Student: The target is an Alphaproteobacteria protein containing an antitoxin Xre/MbcA/ParS-like toxin-binding domain. Its site is mostly helical, mixing hydrophobic and charged side chains.

Target sequence: MSKRQVENVLTQKEAQALCRAALRLLKNWELTDAEAQIVLGCNEIAFGNEQQSPSEDMLLRAHLLLGIHTQLRVLFVDKRRGYQWVRKPNQIFSGMSALEVMMQRGVEGILQVKEYLEAENAH

Starting 83-residue minibinder: MSEEERKEALEKLEKKIERKLRVTAEAAQEFVEEIFEEAIEKASGGDREALENALEEAKVVISVVFQELIESIKRDIEKAKKQ

Tutor: Every structure and binding effect we discuss is computed, not measured. Each variant is compared with the template, the best design so far. Initially, the binder's second helix makes the contacts.

Student: A27, S63 and A80 have no steady target contact. Is A27Y with S63R and A80V neutral for binding?

Tutor: No, it is predicted to be detrimental, and no reliable pose emerges. Arginine might crowd the interface, but the edits cannot be separated.

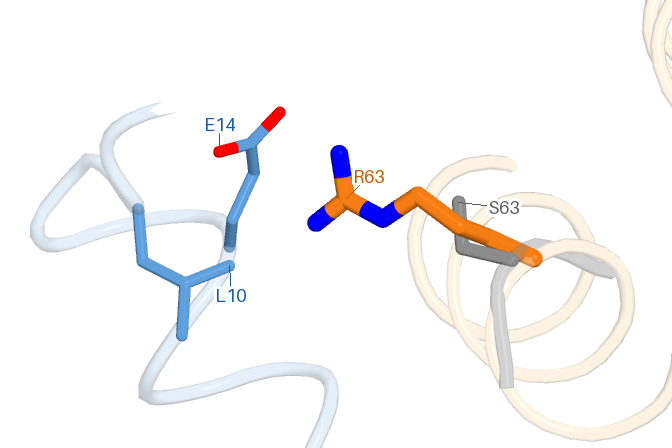
S63R near target L10 and E14, with the old side chain gray, the new one orange and target residues blue. These views use one predicted model apiece and draw its polar contacts as dashes; a bond that most other predictions lack is treated as absent in the text.

Student: V64 rests on target H63 and L66, while E71 has no steady partner. Is binding enhanced by V64I with E71D?

Tutor: No, predicted binding is essentially unaltered. I64 touches the same pair, so the extra methyl group seems merely tolerated.

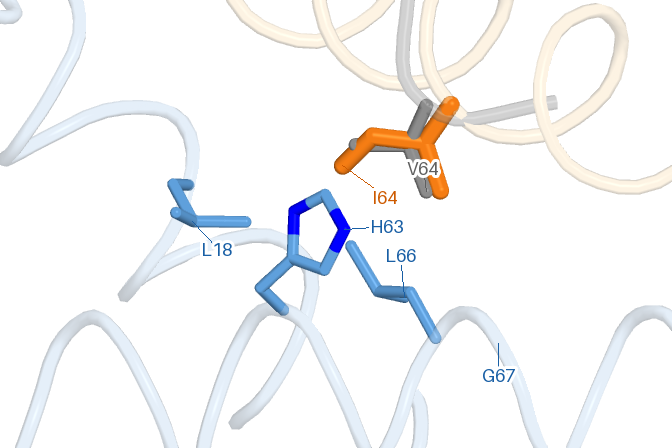
V64I among target L18, H63, L66 and G67.

Student: Were the binder to carry V64I plus A27F and E34Q, at two first-helix positions without steady contacts, how would it fare?

Tutor: Likely on par with the template. I64 keeps valine's partners, and neither F27 nor Q34 engages the target.

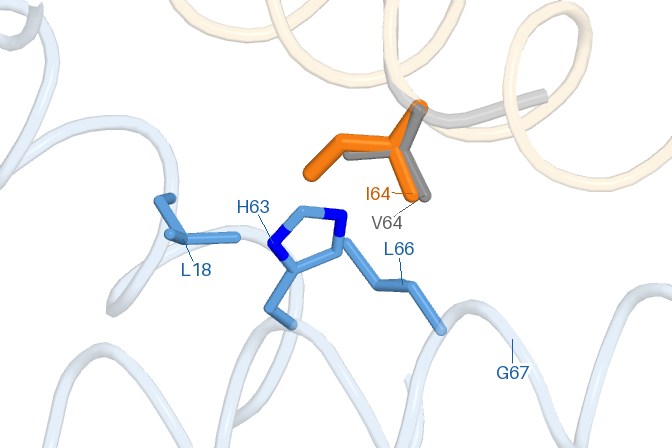
V64I beside target L18, H63, L66 and G67.

Student: E56 lies near target E14, a like charge. E68 touches target G67 and forms a salt bridge with K114. Consider E56Y with E68S. Does it raise, lower or preserve binding?

Tutor: It lowers predicted binding sharply, leaving no dependable pose. Tyrosine's bulk, the lost bridge or both could be responsible.

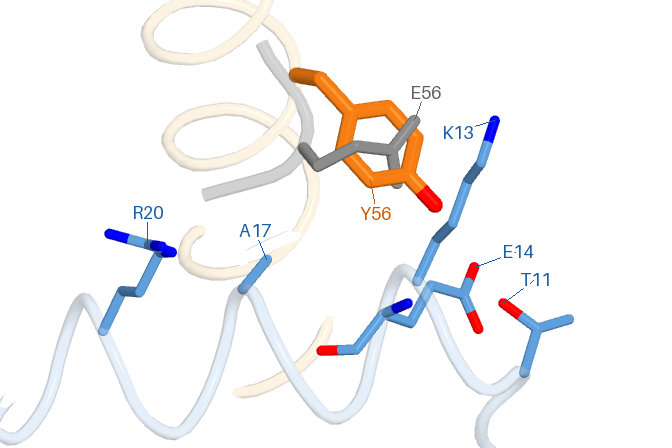
E56Y near target K13, E14, A17 and R20.

Student: V60 sits against target E14 and L18. Does the binder bind better with V60F and E56L, which removes the charge near E14?

Tutor: No, it is expected to bind worse, and its placement is uncertain. Perhaps phenylalanine lacks room, or E56 is more useful than its charge suggests.

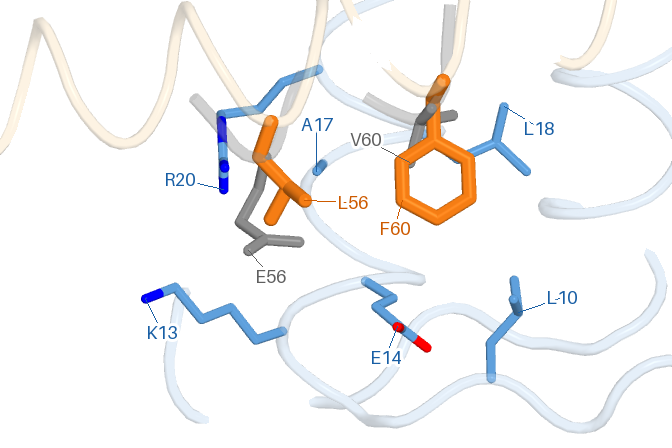
V60F and E56L with target K13, E14, A17 and L18.

Student: K16, in the first helix, has no steady contact. Briefly: K16A and binding?

Tutor: No predicted effect. Alanine makes no contact either, so there is apparently little to lose in this pose.

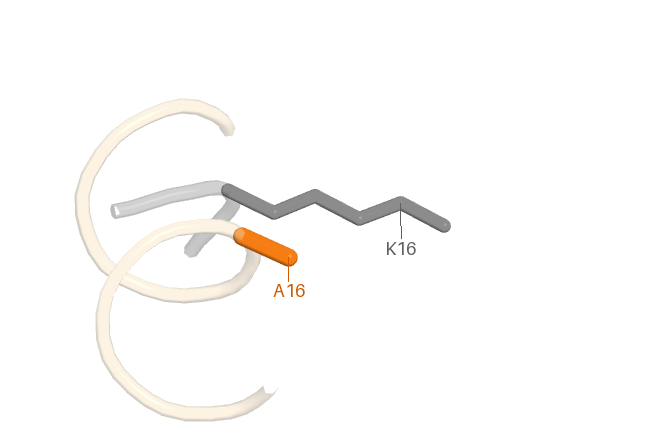
K16A, with no target residue close enough to draw.

Student: E34 also lacks a partner. Is E34Q alone a neutral change?

Tutor: Yes, neutral in the prediction. Q34 stays unengaged, which probably explains why removing the charge matters little.

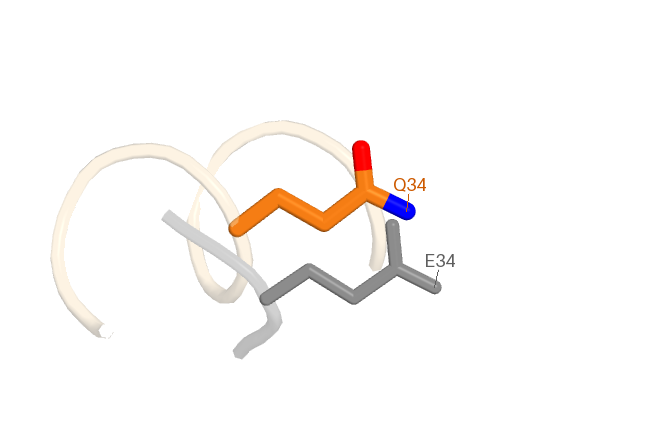
E34Q, with no target residue near enough to show.

Student: N53, in the second helix, leans on target R20. Is binding enhanced by N53D with A27F and E34Q, at those unengaged positions?

Tutor: Yes, predicted binding is enhanced, and all three edits enter the template. D53 still touches target R20 and adds a backbone hydrogen bond to it, despite the nearby target E50. F27 and Q34 make no steady contact. An acid beside arginine is a plausible reason, though N53D is never tested alone.

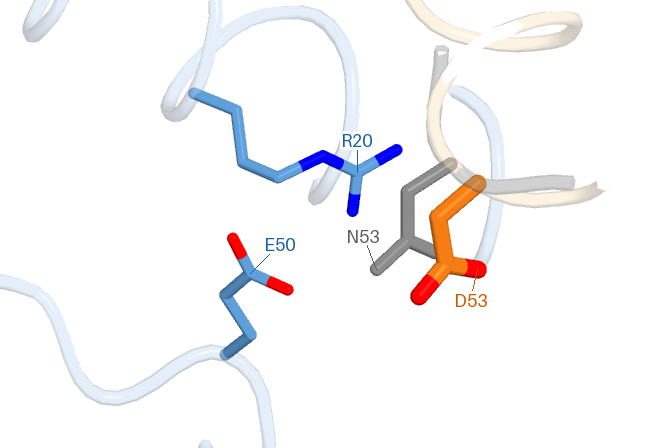
N53D with target R20 and E50.

Student: E68 now touches target G67 and T70, bridges to K114 and lies near E118. Were the binder to carry E68Q, how would it fare?

Tutor: Likely worse than the template. Q68 touches target H63 and G67 and hydrogen-bonds to H63 and K114. Those bonds apparently fail to replace what glutamate provides here.

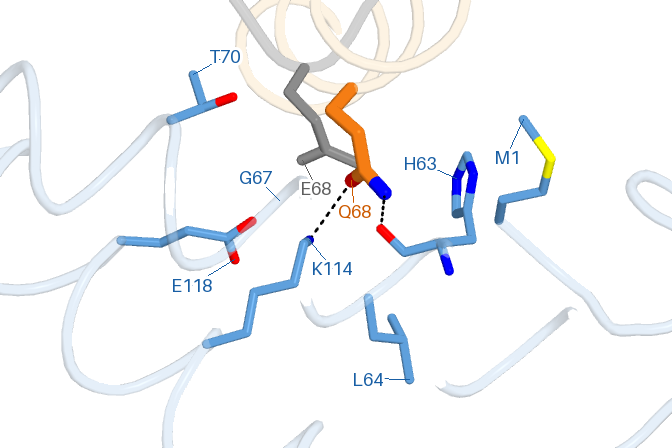
E68Q among target H63, G67, T70, K114 and E118.

Student: Consider E68N, at that same bridging position, with L21T, where leucine has no steady contact. Does the pair raise, lower or preserve binding?

Tutor: It preserves predicted binding, and the template stays. N68 hydrogen-bonds to target K114 and the H63 backbone, while T21 remains unengaged. Binder E71 picks up a salt bridge to K114, which may compensate for the lost one.

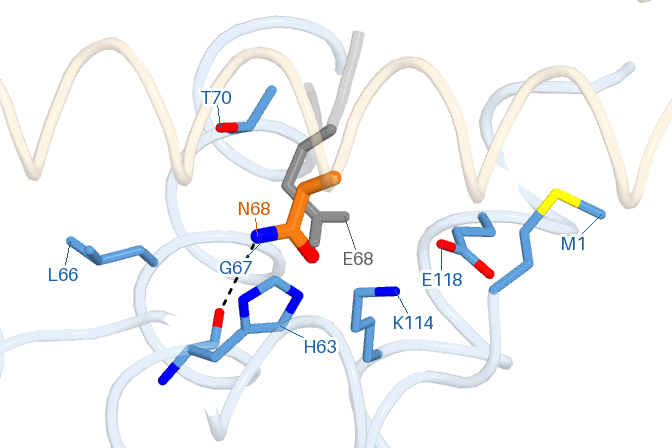
E68N among target H63, G67, T70 and K114.

Student: V64 meets target H63 and L66, E68 pairs with target K114, and S72 grazes target Q71. Does the binder bind better with V64W, E68D and S72T?

Tutor: No, far worse by prediction, with no trustworthy pose. Tryptophan may be too large, or aspartate too short for the bridge.

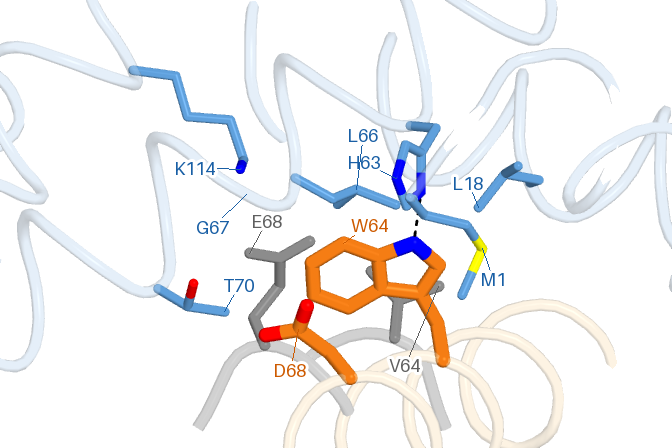
E68D and V64W with target L18, H63, L66 and K114.

Student: E56 now rests on target K13 and A17. E57 touches target R20 and A21, with salt bridges to R20 and R24. Briefly: E56K plus E57D and binding?

Tutor: The pair severely impairs predicted binding, and no clear pose remains. Lysine might repel target K13, and the shorter acid might pack less well.

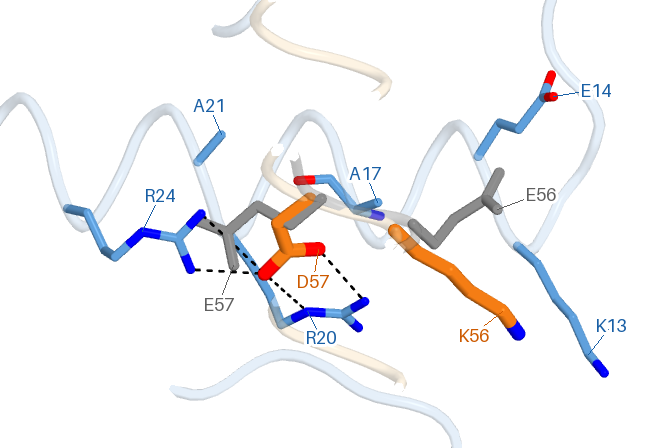
E57D and E56K near target K13, E14, R20 and R24.

Student: Is E57K alone, reversing the charge that pairs with those two target arginines, a neutral change?

Tutor: No, it is predicted to be strongly beneficial, and it joins the template. The pose shifts: K57 touches target A17, and binder D53 leaves R20. In the binder's first helix, K16 and R19 hydrogen-bond to the backbones of target H123 and V74, respectively, and K20 meets V74. The local contacts don't explain the gain, but recruiting that helix might.

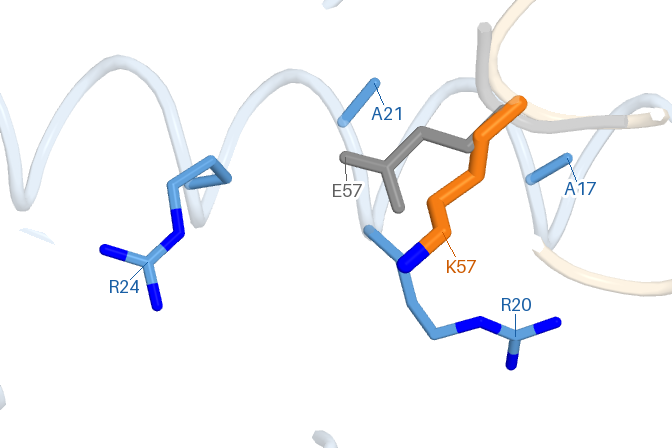
E57K with target A17, R20, A21 and R24.

Student: Binder E26 grazes target R73, V64 still meets target H63 and L66, and binder K79 touches target A122. Is binding enhanced by E26D, V64A and K79L?

Tutor: No, computed binding is greatly diminished, without a convincing pose. Alanine could leave a gap against target L66, although the other edits may contribute.

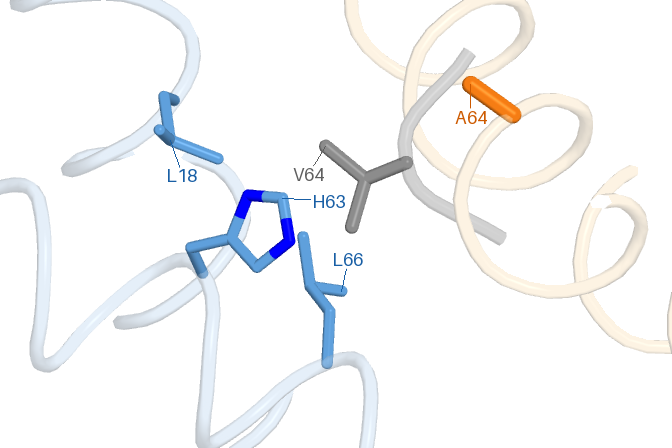
V64A, laid onto the earlier design's pose, with target L18, H63 and L66.

Student: Q34 now lies against target R24 and hydrogen-bonds to N28, while R75 bridges to target E118. Were the binder to carry Q34Y and R75Y, how would it fare?

Tutor: Likely far worse than the template, with its position unresolved. Two polar pairings are disturbed together, and either could matter.

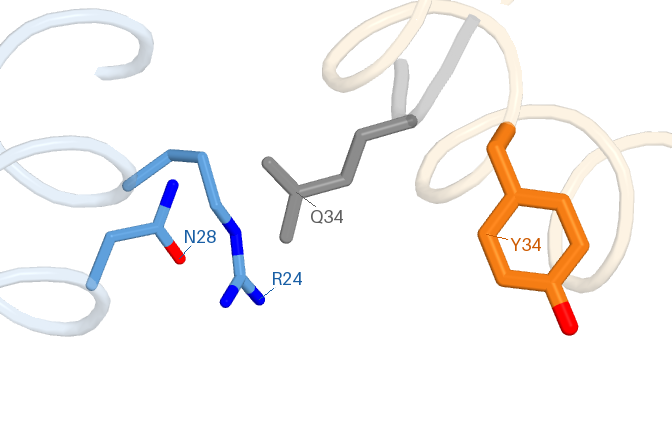
Q34Y, laid onto the earlier design's pose, with target R24 and N28.

Student: K57 touches target A17, and V65 only brushes target T70. Consider K57E with V65F. Does it raise, lower or preserve binding?

Tutor: It raises predicted binding greatly, and both edits are kept. F65 nestles against target L66, H69 and T70. E57 regains target R20, A21 and the R24 bridge, and binder D53 bonds to R20 again. Since K57E is a reversion, only V65F separates this design from the template before E57K. That credits the ring, which probably fills space valine cannot reach. Whether glutamate beats lysine alongside F65 is untested.

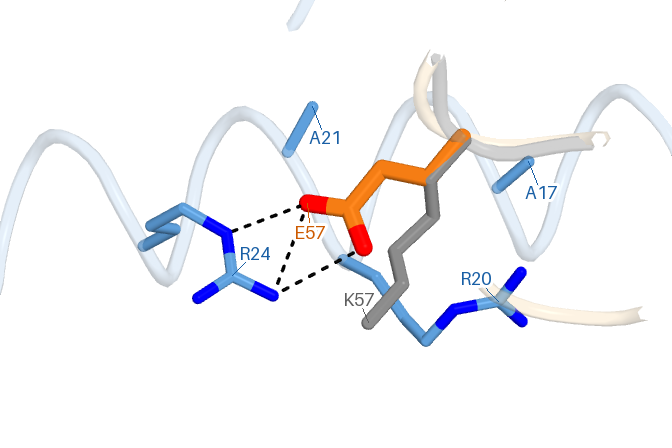
K57E with target A17, R20, A21 and R24.

Student: E56 still touches target K13 and A17, close to the negative E14. Does the binder bind better with E56H?

Tutor: No, it is predicted to bind far worse, with no reliable pose. Glutamate may suit the spot beside target K13 in both shape and charge, consistent with every variant that replaces it faring worse.

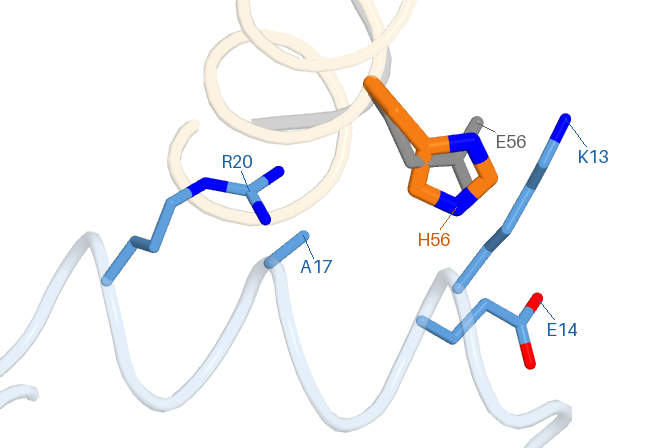
E56H near target K13, E14, A17 and R20.

Student: Which design comes out best overall?

Tutor: The one carrying A27F, E34Q, N53D and V65F, with E57 restored. It is predicted to bind far better than the start, through a confidently modelled interface that uses both helices.

Its sequence: MSEEERKEALEKLEKKIERKLRVTAEFAQEFVEQIFEEAIEKASGGDREALEDALEEAKVVISVFFQELIESIKRDIEKAKKQ

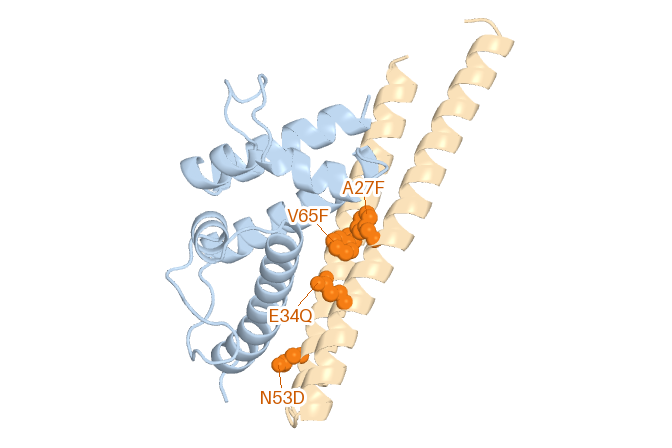
The final complex, with the target pale blue, the binder pale orange and side chains that differ from the start as orange spheres.

Student: So what does this target want from a binder?

Tutor: The predictions favor a hydrophobic center, with V60 on target L18, valine or isoleucine at binder position 64 on target H63 and L66, and an aromatic F65 on target L66, H69 and T70. From the first helix, F27 covers target H69, T70 and R73, and F31 meets target A21, R24 and L25.

Around that center, they favor acids facing the target's basic residues: binder D53 by R20, E56 by K13, E57 by R24 and E68 by K114. Position 57 also takes lysine in a shifted pose, and asparagine is tolerated at 68 in a variant where E71 supplies the bridge. Binder Q34 pairs with target N28, R75 with target E118, and K16 and R19 with the target's backbone, though their separate worth in this pose is unknown.

The predictions argue against replacing E56 or putting glutamine at 68. Less firmly, because those edits come in groups, they disfavor a ring at 60, alanine or tryptophan at 64, and tyrosines at 34 and 75.